# Substitutions at an antibody interface with YjbR

The site on the YjbR protein from Micrococcales poses a problem of mixed chemistry. Acidic and basic side chains lie among a tryptophan and a few aliphatic residues, so a binder must cover nonpolar surface without stranding charges away from water or a partner.

Target sequence: MTGEQRWRDVEDLLASLEGVRLHQDPRGRRWCVRGRLVARQIDEATLLVRATPERREALLSRWPTTFSVRPELEAHAKVLADVVEGDLDAVRSSLREAWELQRGDA

Starting antibody Fv: VH: EVQLVESGAEVKKPGSSVKVSCKASGYISRLASNHWVRQAPGQGLEWMGGISPYFGLTYYAQKFQGRVTITADESTSTAYMELSSLRSEDTAVYYCARYTRRVLKLKFVWGQGTTVTVSS VL: QSALTQPASVSGSLGQSVTISCTGTSSDVGDVFYLSWYQQHPGKAPNLMIYETNRQSGVSNRFSGSKSGNTASLTISGLQAEDEADYYCSSYLILLTIVFGGGTKLTVL

The two are predicted to dock like this:
């Protein structure tokens, strides 16, 4: 798949998730559910995705070239995902998990 | 391997406009950003603006807002920068660049630069 | 716009090491930006040397980058005459904006 096809696939997935809304402004694109962040576009290849610290560690361990965390994010429940060159199924799974996390009643 | 070739040097009068082209030789993803950076004689690099065709974003540095227009023609693989209301301080080399950024990887190429001289 | 502060000039002798600093004026918690180093010889386009801490293809291992807090450093070891050039740090901020430092002229003695 080309990078454009991979972005389209991820965008279609996010649009299919119940209650997810896309906000686009000069700071970029953000997908939110119930006003809570699911994912935010960081650059031409990268999403910032909500993940519990435990899930983030699992993602980093299992797919170390797809997911990363920068020092400024270590204290936050977020992970960076490579949409263009990463494992697309892993990225898609992380987005569904972020949606479940943020849509939750707890 | 992609190369960016910019249009030739131009001499302009104050108050006029200049339009610099930047043609890519080879395939360029629509995800790549097209940027324009200028450098006046003896000065540093100054970002002017950029365009991201796939994401539908065009962004200009505040200093150039209202005077610069950046466009792209995908059919000819060519980006353009037009700067209006030229002044002598706009004398500079104008570079185009194409960027794709990721957390650990940067893909980029720069054009050779276009000298624009604004003389009274 | 967000300024990246570099010293105007640095110098070093052949075979020595020099470090060029680049200090940002702010960073947001939870925001991500990418820091790069460019080398520019007179009359030529800038050449990307370091992206974050990764050397670009064809760049000598004498060049290394590091980043801590608001400060990044480019270190050039084993200085050679051809290292005499202008060096710019740059950041790619969220929303496709780019900031350049003022540049540092390296003189090899």
């Amino acid at each position: 798949m080309t990078g454009e096809q991979r972005w389209r696939d991820v965008e279609d997935l996010l649009a299919s998730l119940e209650g997810v809304r896309l906000h686009q402004d000069p700071r970029g694109r953000r997908w939110c559910v119930r006003g809570r962040l699911v994912a935010r576009q960081i650059d031409e290849a990268t999403l910032l995705v909500r993940a519990t610290p435990e899930r983030r560690e699992a993602l980093l361990s299992r797919w170390p070239t797809t997911f990363s965390v920068r020092p400024e994010l270590e204290a936050h429940a977020k992970v960076l995902a490579d949409v263009v060159e990463g494992d697309l199924d892993a990225v898609r799974s992380s987005l569904r998990e972020a949606w479940e996390l943020q849509r939750g009643d707890a | 391997e992609v190369q960016l070739v910019e249009s030739g040097a131009e001499v302009k009068k104050p108050g006029s406009s200049v339009k610099v082209s930047c043609k890519a030789s080879g395939y360029i993803s629509r995800l790549a950003s097209n940027h324009w950076v200028r450098q006046a004689p003896g000065q540093g690099l100054e970002w002017m603006g950029g365009i991201s065709p796939y994401f539908g974003l065009t962004y200009y540095a505040q200093k150039f807002q209202g005077r610069v227009t950046i466009t792209a023609d995908e059919s000819t693989s060519t980006a353009y920068m037009e700067l209006s209301s030229l002044r002598s301080e706009d004398t500079a080399v104008y570079y185009c660049a194409r960027y794709t950024r990721r957390v650990l990887k940067l893909k980029f190429v720069w054009g050779q630069g276009t000298t624009v001289t604004v003389s009274s | 716009q967000s300024a990246l502060t570099q010293p105007a000039s640095v110098s070093g002798s052949l075979g020595q090491s020099v470090t060029i600093s680049c200090t940002g004026t702010s960073s947001d918690v939870g925001d991500v930006f990418y820091l790069s180093w460019y080398q520019q010889h007179p009359g030529k386009a800038p050449n990307l040397m370091i992206y974050e801490t990764n050397r670009q293809s064809g760049v000598s291992n004498r060049f290394s980058g590091s980043k801590s807090g608001n400060t990044a450093s480019l270190t050039i070891s084993g200085l050679q005459a051809e290292d005499e050039a202008d060096y710019y740090c740059s950041s790619y901020l969220i929303l496709l904006t780019i900031v350049f430092g003022g540049g540092t002229k390296l003189t090899v003695l």

HC and LC mark the antibody's heavy and light chains, and residues without a prefix belong to the target. Numbering is sequential along each chain. All structures and outcomes here reflect a computed picture of the interface, and none comes from an experiment.

## Variant 1

LC Tyr92→Leu / LC Leu96→Tyr alters CDR-L3, where the original tyrosine hydrogen-bonds to target Glu44 and the leucine only grazes it. Predicted affinity is essentially unchanged, and the starting design remains the running best.

Neither new residue keeps a steady contact. The backbone of HC Arg101 gains a hydrogen bond to Glu44, which may offset the lost one.

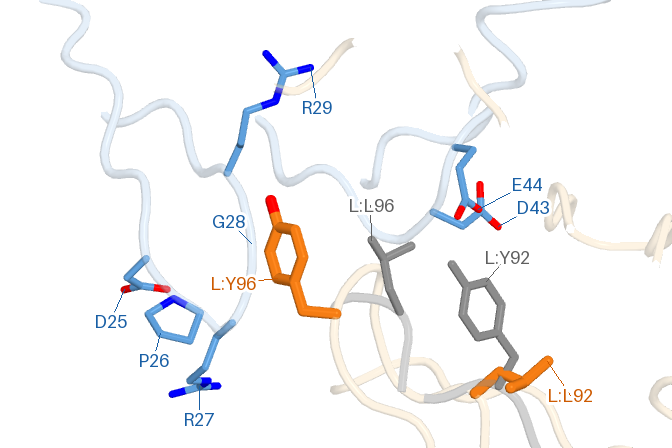
LC Tyr92→Leu / LC Leu96→Tyr near target Arg27, Asp43 and Glu44, with old side chains gray, new ones orange and target residues blue. Only one of the repeated predictions is pictured each time, with dashes for its possible hydrogen bonds; the text counts only contacts that most of the models share.

## Variant 2

HC Leu31→Phe / LC Leu95→Tyr replaces two leucines with aromatics. The first lies against Gly3, Glu4 and Trp7 on a target helix, the second against Gly28 in a loop. Predicted affinity falls sharply.

The antibody cannot be placed reliably on the target, and this pair alone does not show which ring is responsible.

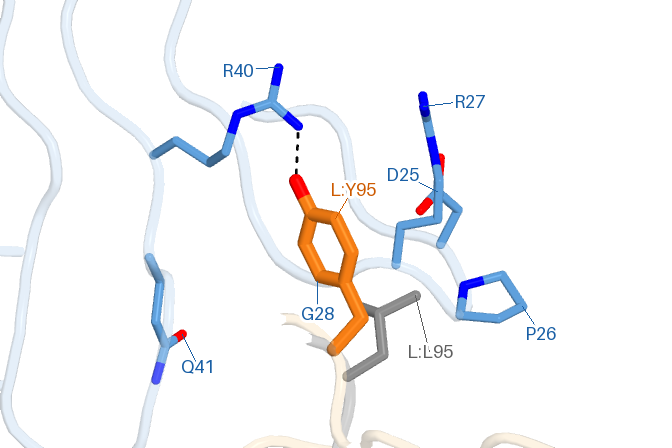
LC Leu95→Tyr beside the target loop from Asp25 to Gly28.

## Variant 3

HC Leu31→Phe is now made alone, at the CDR-H1 contact with Gly3, Glu4 and Trp7. The variant is predicted to bind far more weakly.

Again no dependable binding geometry emerges, so this substitution is sufficient for a large loss. A rigid ring probably does not fit where leucine meets the helix.

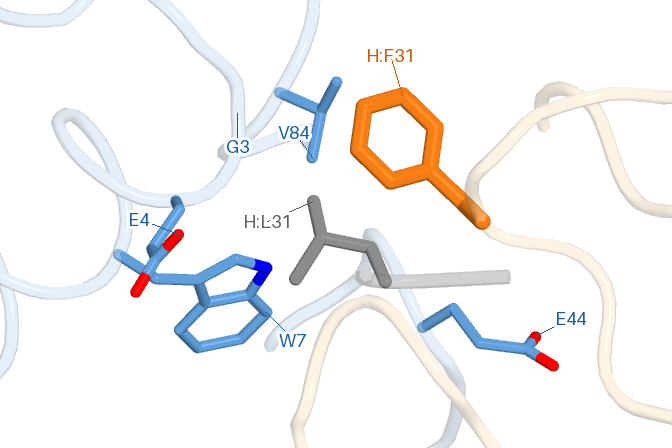
HC Leu31→Phe near target Gly3, Glu4 and Trp7.

## Variant 4

HC Val103→Gln / LC Leu95→Gln puts amides in place of a CDR-H3 valine with no steady contact and the leucine on Gly28. Predicted affinity holds level, and neither substitution is kept.

HC Gln103 brushes Thr46, Ser68 and Asp82, while LC Gln95 just reaches Gly28. Such glancing contacts seem to add little.

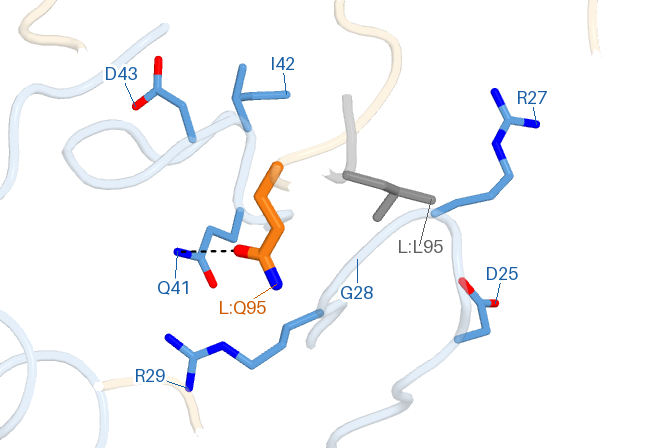
LC Leu95→Gln near target Arg27, Gly28 and Gln41.

## Variant 5

HC Tyr54→Phe removes the hydroxyl from a CDR-H2 residue that rests on Glu4 and Trp7 and hydrogen-bonds to Glu11. Predicted affinity rises, and this becomes the running best.

The ring keeps Glu4 and Trp7 and adds Arg8, to which its backbone also hydrogen-bonds, while HC Phe55 loses contact with Arg29. Without the hydroxyl, the ring may settle better against the helix, and an exposed hydrogen bond is often worth little in competition with water.

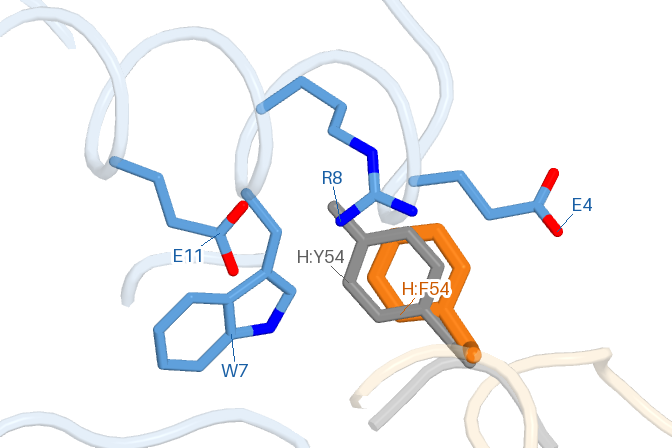
HC Tyr54→Phe beside target Glu4, Trp7, Arg8 and Glu11.

## Variant 6

HC Phe55→Ser / LC Leu95→Tyr shrinks one side chain and enlarges another. In the running best, the phenylalanine touches Trp7, Gln41 and Glu44, and the leucine now lies along Gln41, Asp43 and Glu44. There is a large fall in predicted affinity.

The modelled complex is too uncertain to assign contacts. Losing the ring on Trp7 is a plausible cause, though the tyrosine may contribute.

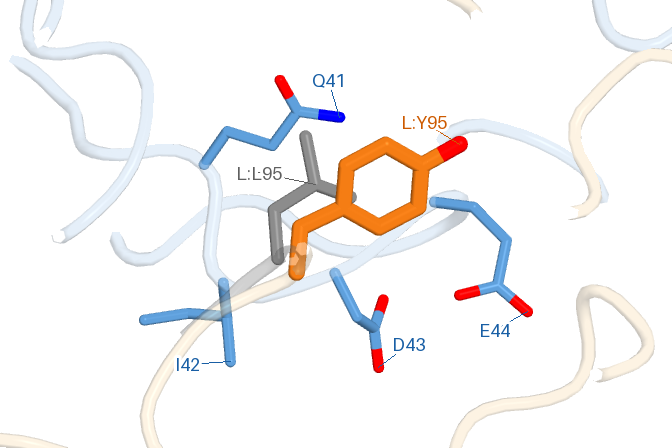
LC Leu95→Tyr beside target Gln41 through Glu44.

## Variant 7

This variant combines HC Phe54→Glu / HC Arg101→Tyr / LC Ile94→Trp. The phenylalanine covers Glu4, Trp7 and Arg8, the arginine skims Asp43, Glu44 and Ala45, and the isoleucine leans on Arg27. Binding is predicted to be much weaker.

No credible arrangement of the complex results. A carboxylate near Glu4 and Glu11 could be repelled, but the three effects cannot be separated.

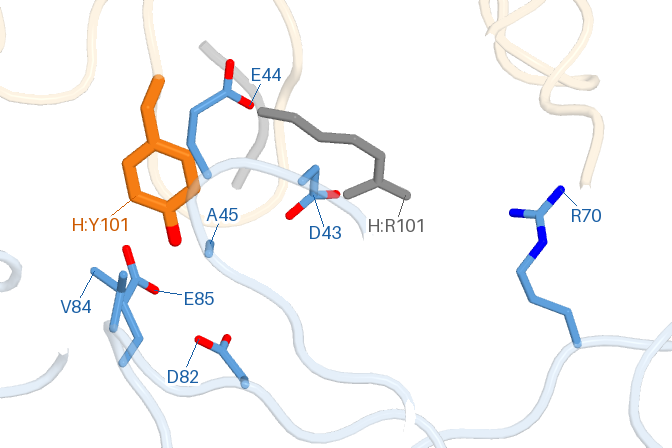
HC Arg101→Tyr, laid onto the earlier design's pose, near target Asp43, Glu44 and Ala45.

## Variant 8

HC Val103→Gly / LC Phe33→Lys / LC Leu95→Phe spans three loops. The valine has no stable partner, LC Phe33 hydrogen-bonds through its backbone to Arg70, and the leucine contacts Gln41, Asp43 and Glu44. The variant is predicted to bind more tightly, and all three substitutions are carried forward.

Both LC positions keep their partners, and the HC Gly103 backbone hydrogen-bonds to Asp43. HC Arg101 gains a hydrogen bond to the Ile42 backbone and HC Phe55 regains Arg29, while LC Tyr34 and LC Tyr92 lose their bonds to Asp43 and Glu44, respectively. Glycine may let CDR-H3 approach more closely, although this variant cannot apportion the gain.

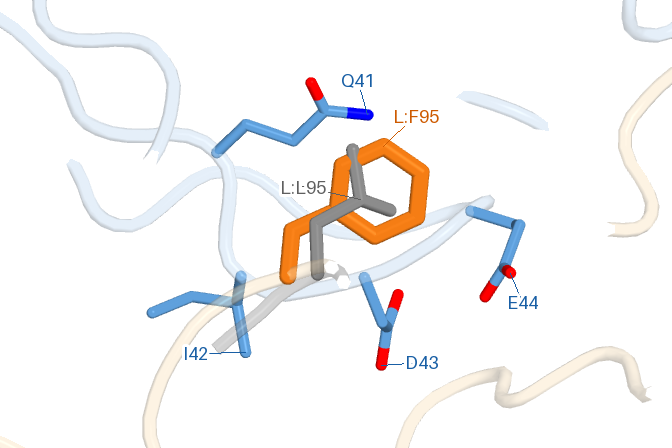
LC Leu95→Phe beside target Gln41 through Glu44.

## Variant 9

LC Phe95→Leu restores the leucine where the ring lies on Gln41, Asp43 and Glu44. Predicted affinity falls, so phenylalanine stays.

Leucine touches the same residues, LC Tyr34 recovers its bond to Asp43, and HC Phe55 loses Arg29. The comparison isolates a benefit of LC Phe95, probably because its flat face covers this stretch more fully.

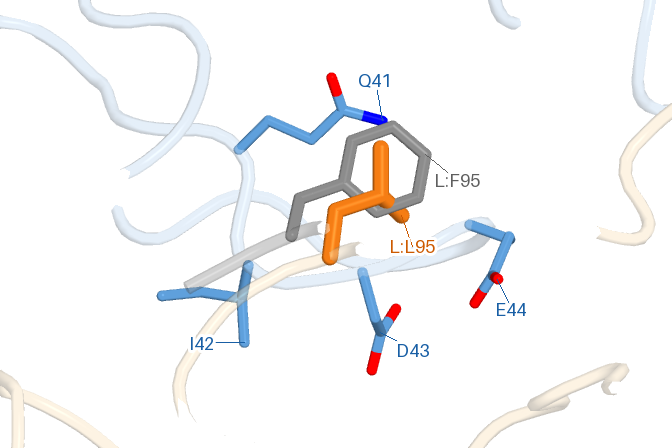
LC Phe95→Leu beside target Gln41 through Glu44.

## Variant 10

LC Lys33→Ile / LC Ile94→Leu replaces the lysine whose backbone bonds to Arg70 and the isoleucine against Arg27. The pair is predicted to bind more weakly.

LC Leu94 still meets Arg27, but LC Ile33 loses the hydrogen bond and only grazes Arg70 and Glu72. A β-branched side chain may shift the CDR-L1 backbone, though neither substitution is tested alone.

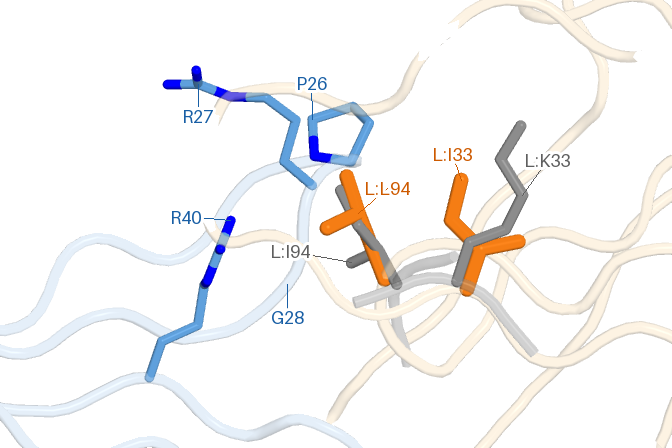
LC Lys33→Ile / LC Ile94→Leu, with target Pro26, Arg27, Gly28 and Arg40.

## Variant 11

HC Gly103→Lys / LC Gly30→Thr adds side chains to glycines whose backbones hydrogen-bond to Asp43 and Lys78, respectively. Predicted affinity falls.

HC Lys103 forms a salt bridge with Asp82 and a hydrogen bond to the Thr65 backbone. LC Thr30 has no lasting contact, though its neighbors gain packing. Both glycine bonds disappear, as do those from HC Arg101 to the Ile42 and Glu44 backbones, and these losses apparently outweigh the new contacts.

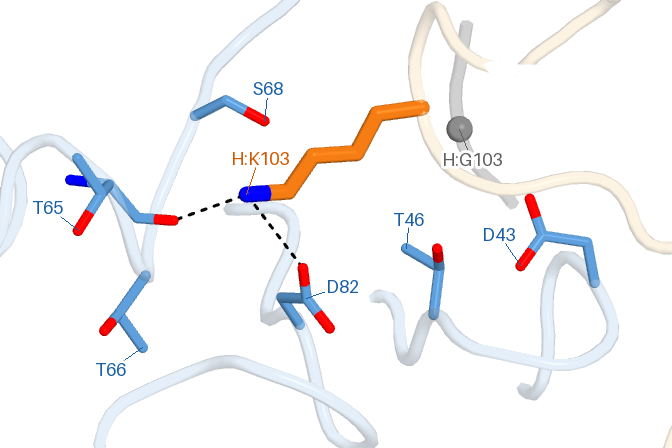
HC Gly103→Lys near target Asp43, Thr65 and Asp82.

## Variant 12

HC Phe55→Val / HC Arg102→Ile removes the ring touching Trp7, Arg29, Gln41 and Glu44, along with an arginine that contacts Ala45 and pairs with Glu85. Predicted affinity falls steeply.

The antibody's placement becomes unreliable. Valine has less reach than the ring and isoleucine cannot form a salt bridge, so either could be responsible.

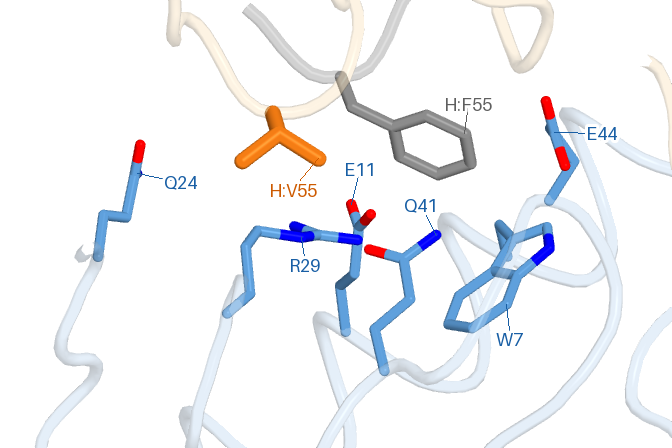
HC Phe55→Val among target Trp7, Arg29, Gln41 and Glu44.

## Variant 13

LC Ile94→Val trims one carbon from the side chain on Arg27. Predicted affinity stays about the same, and the running best is retained.

Valine keeps that contact, suggesting that the extra carbon is dispensable. HC Leu31 loses Gly3 and HC Arg101 loses a salt bridge with Asp43, at no evident net cost.

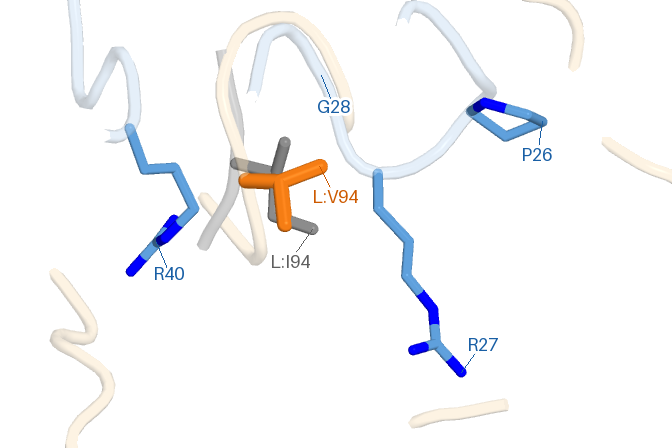
LC Ile94→Val near target Pro26, Arg27, Gly28 and Arg40.

## Variant 14

HC Leu31→Phe / HC Phe55→Gln / LC Val32→Phe alters three nonpolar contacts. The leucine meets Gly3, Glu4 and Trp7; the phenylalanine meets Trp7, Arg29, Gln41 and Glu44; and the valine meets Ile42, Arg70, Glu72 and Leu73. The variant is predicted to bind much more weakly.

No trustworthy structure is obtained. HC Phe31 is damaging alone in variant 3, so little can be inferred about LC Phe32.

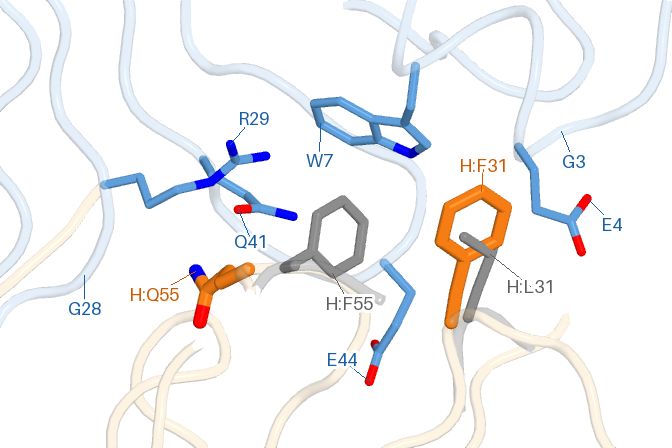
HC Leu31→Phe / HC Phe55→Gln, laid onto the earlier design's pose, near target Glu4, Trp7, Arg29 and Glu44.

## Variant 15

HC Tyr99→Gly / LC Ile94→Gly removes a tyrosine side chain that scarcely reaches Glu44 and the isoleucine side chain on Arg27. Predicted affinity rises, and both glycines join the running best.

HC Gly99 lightly touches Glu44, as LC Gly94 does Arg27 and Ile42. Neighboring LC Phe95 gains a backbone-to-backbone hydrogen bond with Arg27, while the HC Leu31 contact with Gly3 and the HC Arg101 salt bridge with Asp43 are lost. Added flexibility may permit a closer main-chain fit, but neither glycine can be credited separately.

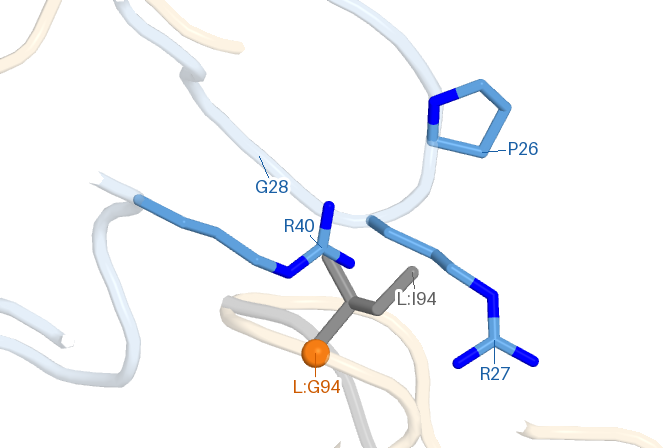
LC Ile94→Gly near target Pro26, Arg27, Gly28 and Arg40.

## Variant 16

HC Phe55→Gln, on its own, puts an amide in place of the ring among Trp7, Arg29, Gln41 and Glu44. Predicted affinity falls by a wide margin.

Glutamine touches and hydrogen-bonds to Arg29 but gives up the other partners. LC Val32 loses Ile42, while HC Arg30 gains a salt bridge with Glu4 and HC Leu31 regains Gly3. These gains seem unable to replace a ring that spans helix, strand and loop.

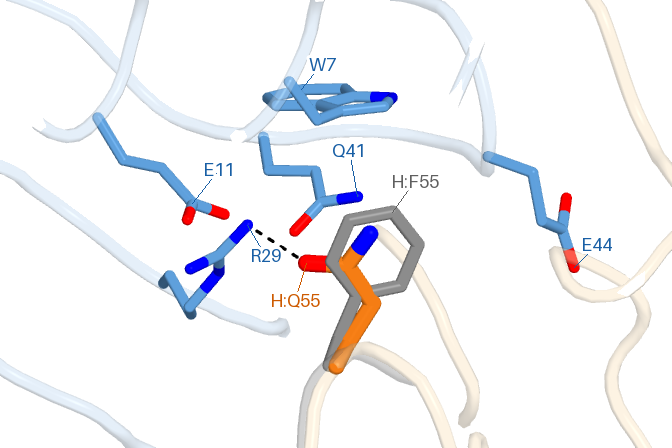
HC Phe55→Gln among target Trp7, Arg29, Gln41 and Glu44.

## Variant 17

In HC Tyr59→Leu / HC Arg101→Tyr, the original tyrosine lies on Asp25 and Pro26 and hydrogen-bonds to the Asp25 backbone. The arginine contacts Asp43 and hydrogen-bonds to the Ile42 backbone and, through its own backbone, to Glu44. Predicted affinity shows no clear change, and the pair is not adopted.

HC Leu59 retains Pro26, and HC Tyr101 keeps the Asp43 contact and the backbone bonds to Glu44. LC Tyr34 and LC Tyr92 gain contacts with Asp43, whereas LC Val32 loses Glu72 and LC Phe95 loses its bond to Arg27. HC position 101 may act largely through its main chain.

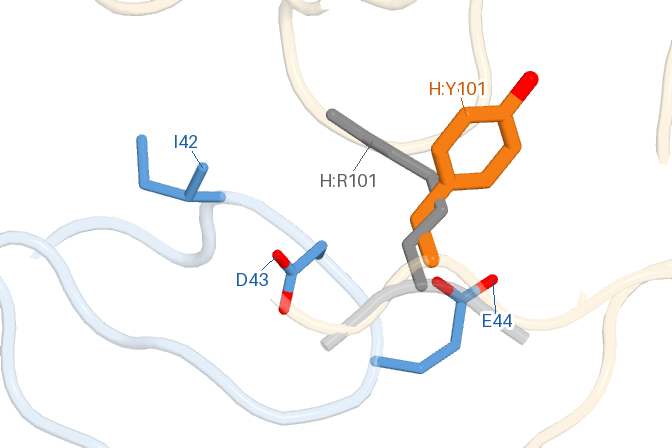
HC Arg101→Tyr beside target Ile42, Asp43 and Glu44.

## The best design and what the target favors

Variant 15 is the best overall and is predicted to bind far more tightly than the start, with a confidently modelled interface. It carries HC Tyr54→Phe / HC Tyr99→Gly / HC Val103→Gly / LC Phe33→Lys / LC Ile94→Gly / LC Leu95→Phe.

Final sequences: VH: EVQLVESGAEVKKPGSSVKVSCKASGYISRLASNHWVRQAPGQGLEWMGGISPFFGLTYYAQKFQGRVTITADESTSTAYMELSSLRSEDTAVYYCARGTRRGLKLKFVWGQGTTVTVSS VL: QSALTQPASVSGSLGQSVTISCTGTSSDVGDVKYLSWYQQHPGKAPNLMIYETNRQSGVSNRFSGSKSGNTASLTISGLQAEDEADYYCSSYLGFLTIVFGGGTKLTVL

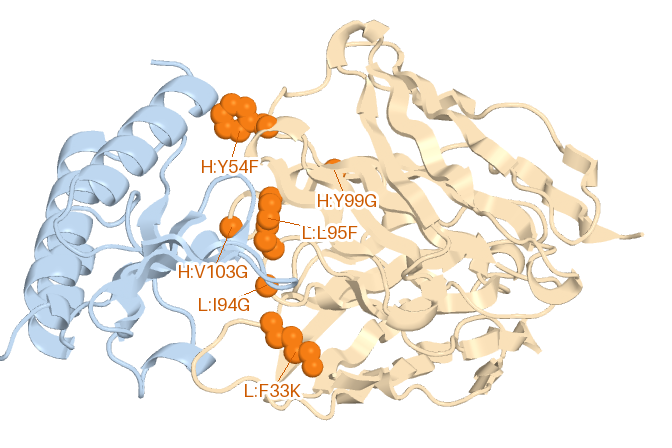
The final complex, with the target pale blue, the antibody pale orange and side chains that differ from the start as orange spheres.

Despite the site's many charges, the predictions favor well-fitted nonpolar side chains at its center: leucine at HC 31 and phenylalanines at HC 54 and HC 55 around Trp7, and phenylalanine at LC 95 along Gln41 through Glu44. Single substitutions support each choice.

They also favor main-chain hydrogen bonds to Arg27, Asp43, Glu44 and Arg70, with glycines at HC 99, HC 103, LC 30 and LC 94 and lysine at LC 33, although this evidence comes from combined substitutions. Modelled salt bridges complete the interface, including HC Arg102 with Glu85, LC Asp28 and LC Asp31 with Arg27, and LC Glu52 with Arg70, but their individual worth is untested.

Above all, the predictions argue against enlarging HC Leu31 to phenylalanine or replacing the HC Phe55 ring with a small or polar side chain. More tentatively, they disfavor trading backbone hydrogen bonds for a new salt bridge.